# A two-helix minibinder for a bacterial helix-turn-helix domain

The site on this bacterial helix-turn-helix domain protein mixes aromatic and aliphatic side chains with lysines and glutamates. A binder has to cover the greasy parts while leaving nearby charges and backbone groups access to water or a hydrogen-bonding partner. All structures and outcomes here come from a structure prediction model, and real binding may differ.

Target sequence: MDSCRKMLGKRIKELRKSKNLTQEKLSELVGFEPNHITKIEAGKHFPQPEKLEILAKIFDVQVKDLFDYEHKISKQTLKQKIIEWLDDAQAAEIEYVYKMINSLKELKREIRRD

Starting binder, 91 residues: SEDEFEEEIARILFQFLLQIRFYFNQLEEAREEIEKLEKEMKSGGGSDDLKEEIKKLKEQIVRVEEMMKENEKDFRRRIRKAIKEYYKEQQ

Computed backbone of the complex, before any changes:
């Protein structure tokens, strides 16, 4: 769970700084307790779902953009991170991903018809 | 190029996987808490407080499931776009 928490925390920190917000000011805007932002940005906690949506509004992005890293990561590093995700994954996560990948077969047919 | 296509797909996939880990964590925690509270209610500790807490957790689960649906739509859209751009580049 460490890597995913760290990635989200890092992204939130980057977006906060891009808006010139202190941790204190962001805590005030979201309704976090004073040290909660620090723990989230350090990757020690996930924010609750409703707080994630509030963060997206404050940063003027969509929720999905909170999971979009801006650092350039090489293709090799991306592949390694994907493998690590799979190694750490629970069966339910694997099954979900498998179903989503299989559904992409319909996309291939749709693209060829267009 | 083929390298650029593979890199873009990997980026889209990793972003999707990060969101999956978050959503499954939230669902697991909420479901475990509901199970705990329902067990307390069956033990004769029933109260309006327990029912209200369970209701809030169920609403959270619904919201997370909605976010997962939006994530699925975005994933498919980004993959479709990447594939279309790759084919266009090949012509």

The binder's helix 1 runs past the target's L78, I82, W85 and F67, while helix 2 reaches from the target's P49 to its I111. Each step makes several replacements in the running best and is compared with it. The starting design holds that role until a step displaces it.

## Along the target's C-terminal helix

Step 1 combines E72M with R80H, and predicted binding is unchanged. Both sit on helix 2. M72 keeps the glutamate's contact with the target's Y96 and M100 but cannot repeat its hydrogen bond to Y96. H80 stays against the target's L107 and I111 without the salt bridge to E110. Neither polar link appears essential.

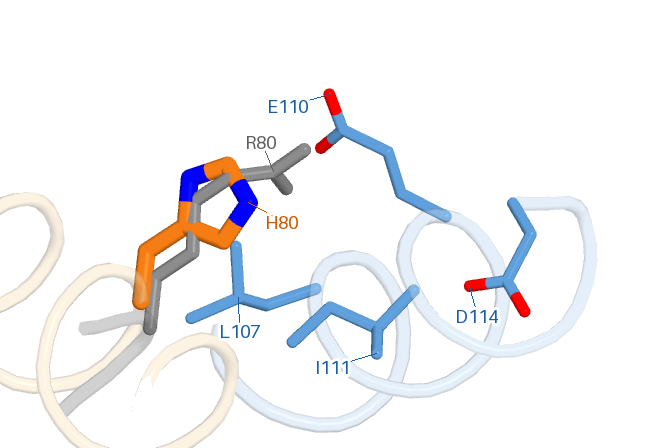
R80H is shown near the target's L107, E110, I111 and D114, with the old side chain in gray, the new one in orange and target residues in blue. Only one of the repeated predictions is pictured each time, with dashes for its possible hydrogen bonds; the text counts only contacts that most of the models share.

With L17W, E72L and R80K in step 2, predicted affinity falls sharply. On helix 1, L17 lies against the target's I82, W85 and V97. Tryptophan loses I82 and the backbone hydrogen bond to W85, and the binder's L13 and F14 also leave I82. L72 gives up the target's Y96, and K80 the bridge to E110. An oversized indole may be displacing helix 1, though it is not tested alone.

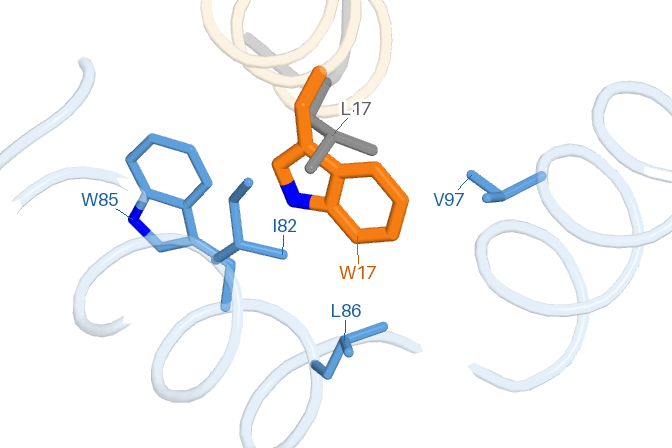
L17W is shown with the target's I82, W85, L86 and V97.

Step 3, L17V with E72W, is predicted to be neutral. Valine touches only the target's W85 but preserves the backbone hydrogen bond, while W72 trades the target's Y96 for L104 and retains M100. Shrinking position 17 seems tolerable in this pairing, and the starting design remains the running best.

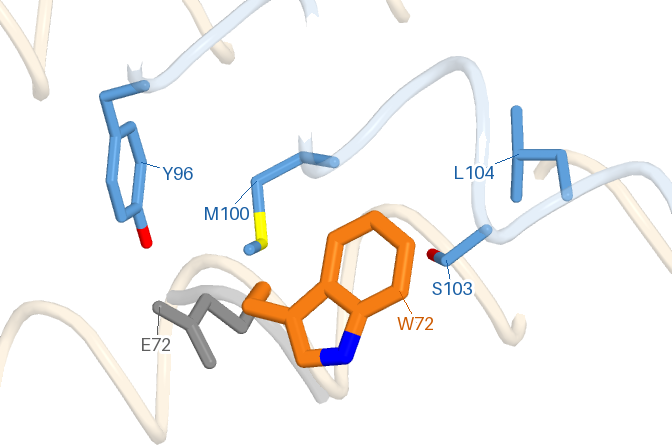
E72W is shown among the target's Y96, M100, S103 and L104.

## The middle of helix 1

D3N, Q15A and Q19D make up step 4 and are predicted to be harmless. N3 loses the salt bridge to the target's K75, and A15 drops the glutamine's contacts with K64, F67 and D68. D19 leaves the target's K64 and F67 to pair with its K17. The binder's F22 also meets the target's K17, N20 and L21, suggesting a shifted pose that makes individual effects hard to read.

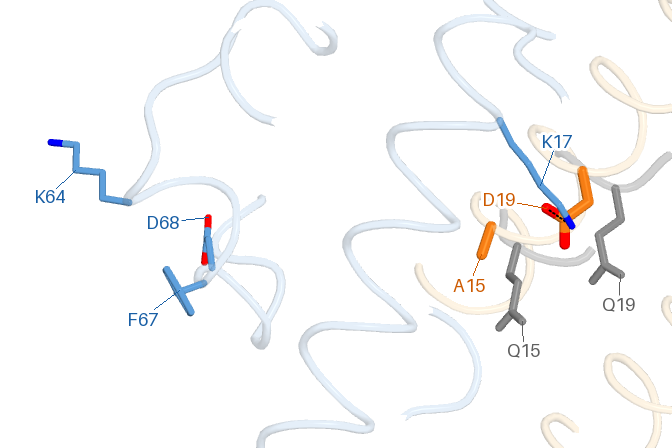
Q19D and Q15A are shown with the target's K17, K64, F67 and D68.

Step 5 brings I20L, R21F and R76L, a set computed to be strongly unfavorable. L20 keeps the isoleucine's partners, the target's W85 and Y96. F21 picks up the target's F46 but forfeits the arginine's salt bridge to E93 and hydrogen bond to the W85 backbone. On helix 2, L76 exchanges the target's S103 and L107 for M100. Removing polar links at two sites may explain the loss, although a change of shape at position 20 could contribute.

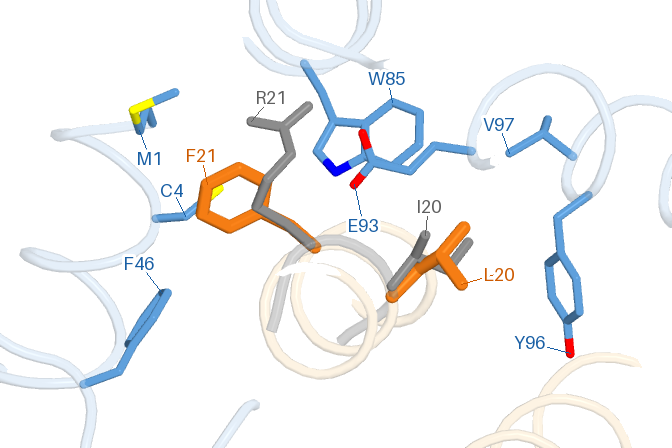
R21F and I20L are shown with the target's M1, C4, F46, W85, E93, Y96 and V97.

After L18Y and Q26F in step 6, predicted affinity stays level. Y18 retains the leucine's contacts with the target's C4 and M7 and extends to Y69 and W85. F26 rests on the target's P49, as glutamine does. There is apparently room for both rings, but the added surface brings no computed gain.

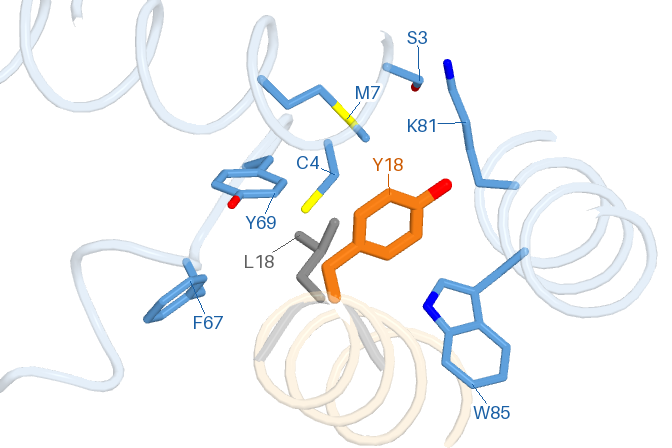
L18Y is shown beside the target's S3, C4, M7, F67, Y69, K81 and W85.

## The rim of the interface

Step 7 pairs F24M with R63K and is predicted to be neutral. On helix 1, M24 covers the target's A92 and E93 but lacks the phenylalanine's contact with Y96. On helix 2, K63 preserves the salt bridge to the target's E53. Each keeps the chemical character of its position, which may be why little changes.

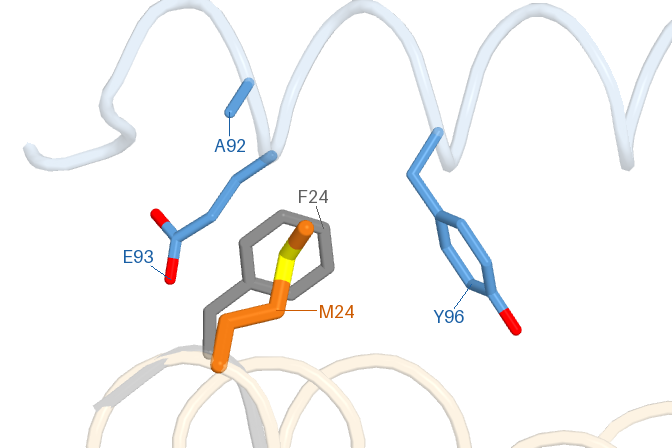
F24M is shown with the target's A92, E93 and Y96.

Predicted binding is reduced in step 8, by R11W and R76W. W11 spreads over the target's Y69 to H71 loop, swapping a hydrogen bond to the I73 backbone for one to H71. W76 adds the target's M100 and L104 but loses the hydrogen bonding to S103. Broader coverage may not repay the lost arginine interactions. Position 76 also loses its arginine in step 5, which makes it a suspect without isolating it.

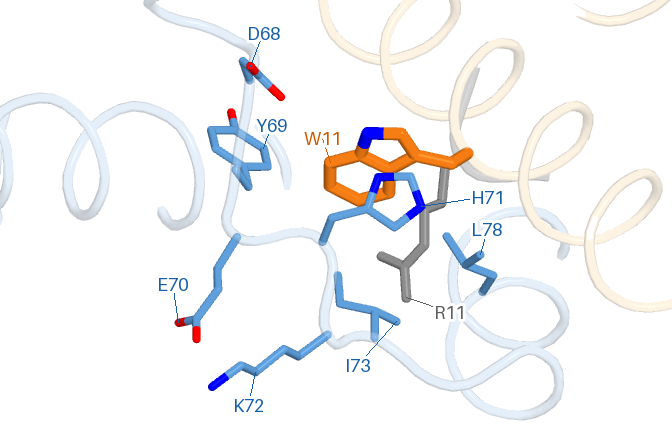
R11W is shown along the target's D68 to I73 segment and L78.

Q19N and Y87F, in step 9, leave predicted binding unchanged. The shorter N19 still touches the target's F67 but no longer its K64. At the far end of helix 2, F87 meets the target's I111 just as tyrosine does, so the hydroxyl looks dispensable.

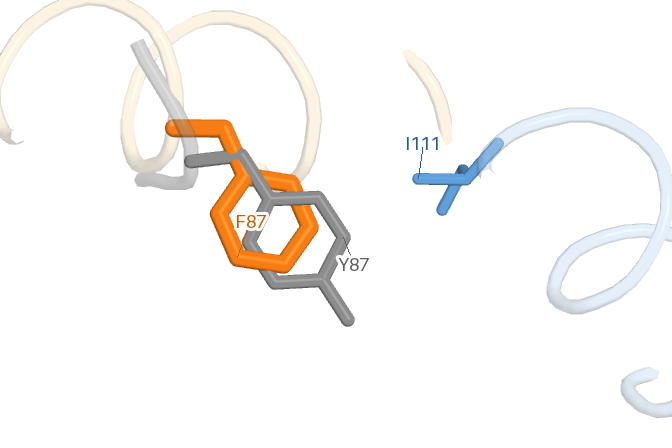
Y87F is shown next to the target's I111.

## Around the target's W85 and F67

Step 10 introduces L17F and R21H, which together are predicted to be harmless. F17 keeps all the leucine's interactions and also reaches the target's I101, so an aromatic ring can fit here. H21 replaces the arginine's salt bridge with hydrogen bonds to the target's D2 and E93 and stays beside W85. Unlike the phenylalanine of step 5, histidine can partner these acidic neighbors.

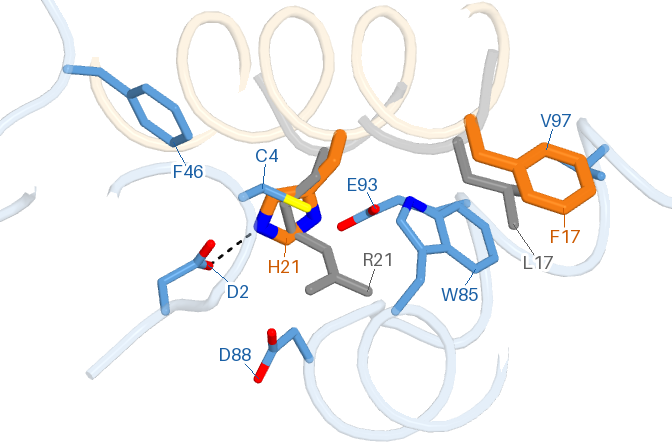
R21H and L17F are shown with the target's D2, C4, F46, W85, D88, E93 and V97.

In step 11, Q15L, R77A and I83V produce no shift in predicted affinity. L15 stays against the target's F67 and D68 without the hydrogen bond to the K64 backbone, and V83 still meets the target's I111. A77 removes a positive charge near the target's K64, but the binder's R78 then approaches that lysine, perhaps cancelling any relief.

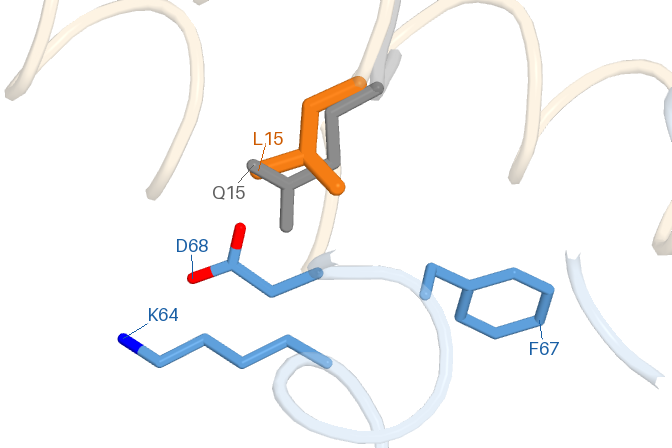
Q15L is shown near the target's K64, F67 and D68.

The step 12 combination, I20R, R21Y and F22R, is predicted to be severely deleterious. The model cannot place the binder with confidence, so only the old contacts are informative. I20 lies on the target's W85 and Y96, and F22 among its F46, P47, L52 and F67. Arginines here would bring charge into nonpolar surroundings, a plausible cause, while Y21 cannot form the salt bridge to the target's E93.

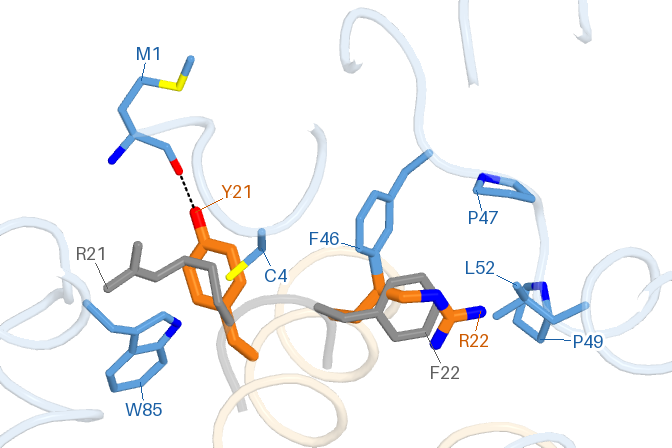
R21Y and F22R are shown with the target's M1, C4, F46, P47, P49, L52 and W85.

F22M and K84W are computed to be neutral in step 13. M22 holds on to the target's F46, L52 and F67, losing only P47, so a flexible nonpolar chain can serve in this background. W84 only grazes the target's I111, which the lysine lies against.

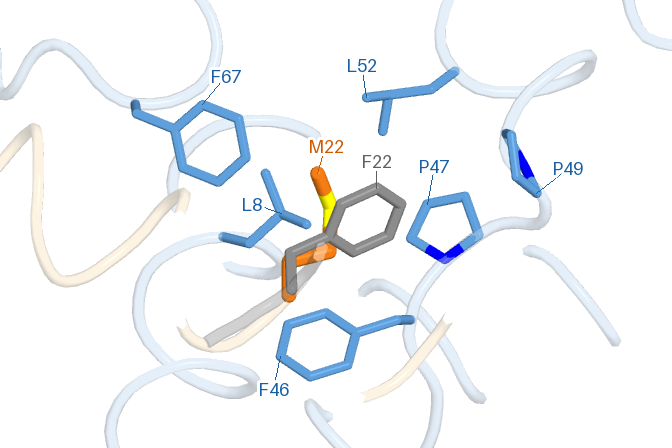
F22M is shown among the target's L8, F46, P47, P49, L52 and F67.

Step 14 makes L17Q and I20E, and predicted affinity falls steeply. No reliable arrangement of the complex emerges. The original side chains jointly cover the target's I82, W85, Y96 and V97, where an amide and a carboxylate would probably shed water with little in return. As in step 12, position 20 gains a charge, though again alongside other changes.

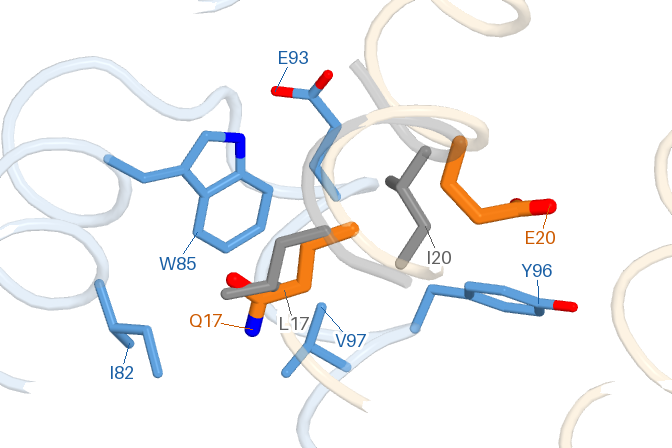
L17Q and I20E are shown with the target's I82, W85, E93, Y96 and V97.

For E6A with R21E, step 15, predicted binding is unchanged. A6 gives up a salt bridge to the target's K75. E21 loses the bridge to the target's E93 but touches C4 and hydrogen bonds to W85. Since even charge reversal is tolerated, position 21 may need a well-placed polar group more than a positive charge. The running best is still the starting design.

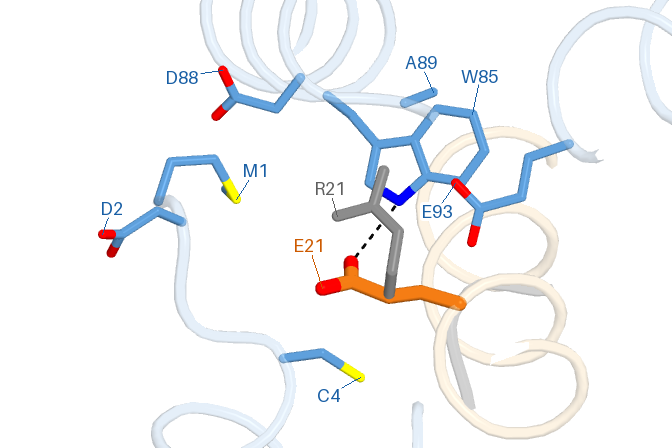
R21E is shown with the target's M1, D2, C4, W85, D88, A89 and E93.

## The patches at the target's L78 and P49

Step 16 combines A10L, Q15N and I79M, and predicted binding is improved. Where A10 touches only the target's L78, leucine also reaches K75, K79 and I82, plausibly filling unused space. N15 keeps the hydrogen bond to the target's K64 backbone and adds one to D68, while leaving F67. M79 retains the target's L104 but not L107. Positions 10 and 15 offer the readiest explanations, but their shares cannot be separated. All three replacements carry forward in the new running best.

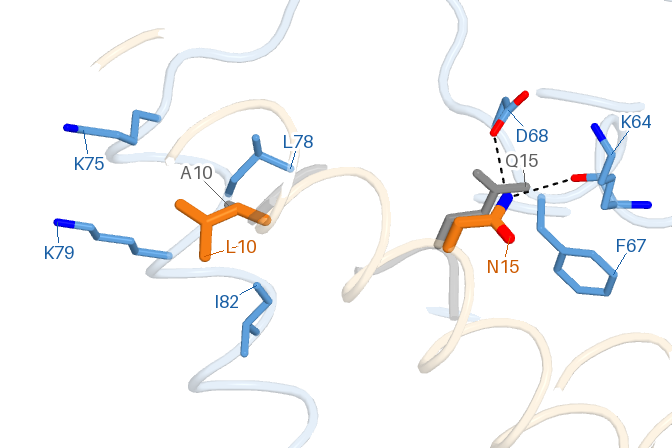
Q15N and A10L are shown with the target's K64, F67, D68, K75, L78, K79 and I82.

On that background, step 17 adds I20V and F22M, which are predicted to be harmful. V20 keeps the target's W85 and Y96 and gains V97, while M22 again loses P47. The contacts do not clearly explain the decline, especially as F22M is tolerated in step 13. Neither replacement is kept.

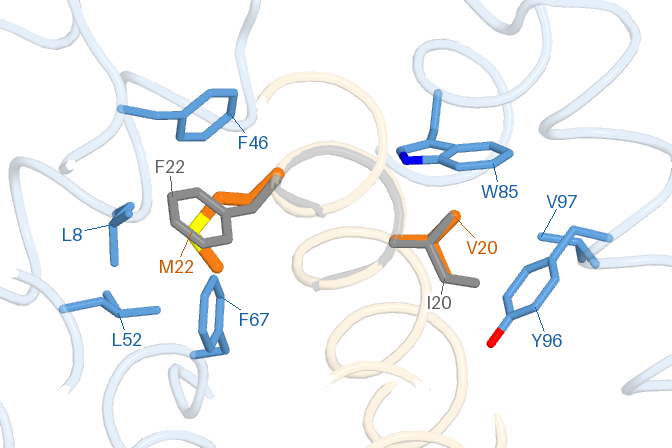
F22M and I20V are shown with the target's L8, F46, L52, F67, W85, Y96 and V97.

Predicted affinity rises with R63L and R78W in step 18. L63 abandons the salt bridge to the target's E53 and settles against P49 and E50, with the binder's M67 now reaching P49 and L52. R78 has no steady partner, whereas W78 lies against the target's K64, and the binder's R77 no longer crowds that lysine. Added nonpolar contact and less charge repulsion may both help. The pair is carried into the running best.

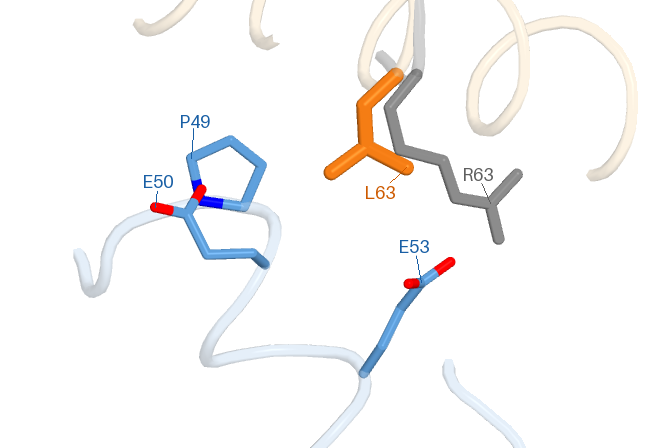
R63L is shown beside the target's P49, E50 and E53.

Step 19 applies I20V and F22Y, and the pair is computed to be favorable. V20 again adds the target's V97 to W85 and Y96. Y22 keeps a ring against the target's F46, L52 and F67 and exchanges contact with P47 and P49 for a hydrogen bond to the P47 backbone. The contrast with step 17 points toward tyrosine, but the background differs too, so the attribution is tentative. Both replacements are kept.

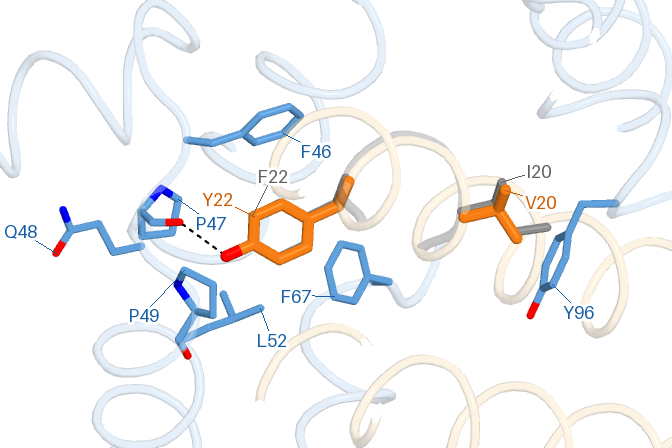
F22Y and I20V are shown with the target's F46, P47, Q48, P49, L52, F67 and Y96.

## The resulting complex

The overall best design carries A10L, Q15N, I20V, F22Y, R63L, R78W and I79M. Its predicted binding is greatly improved over the start, and its interface is modelled with confidence.

Final binder: SEDEFEEEILRILFNFLLQVRYYFNQLEEAREEIEKLEKEMKSGGGSDDLKEEIKKLKEQIVLVEEMMKENEKDFRRWMRKAIKEYYKEQQ

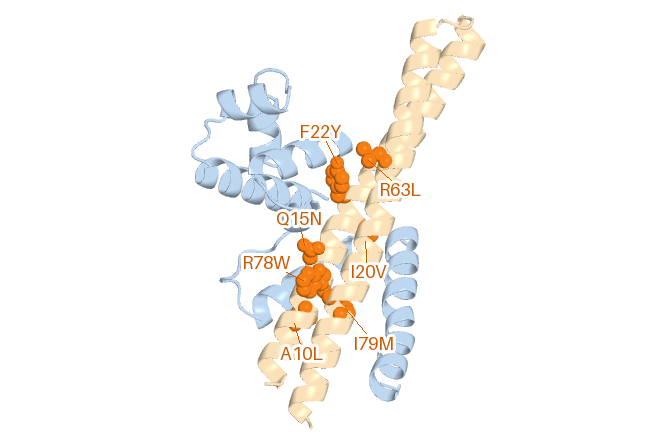
The whole final complex is shown with the target in pale blue, the binder in pale orange and side chains that differ from the start as orange spheres.

## What this target wants from a binder

The predictions favor a nonpolar stripe along helix 1. Binder L10, L13 and F14 cover the target's L78 and I82 region, with position 14 supported only by its contacts, as it is never varied. Position 17 accepts leucine, valine or phenylalanine against the target's W85, and position 20 does best with isoleucine or valine. Position 22 suits an aromatic ring among the target's F46, L52 and F67, with tyrosine also able to bond to the P47 backbone.

Beside that stripe, the predictions favor a hydrogen-bonding side chain at binder position 21, such as arginine, histidine or glutamate, and the best design uses asparagine at 15. On helix 2, they favor leucine at 63 near the target's P49 together with tryptophan at 78 against its K64. Arginines at binder positions 11 and 76 are worth retaining, while the salt bridges from 3, 6 and 80 appear expendable.

The predictions argue against charge at binder positions 20 and 22, glutamine or tryptophan at 17, and phenylalanine or tyrosine at 21. Each warning comes from combined replacements, so it marks a risk without establishing a single cause.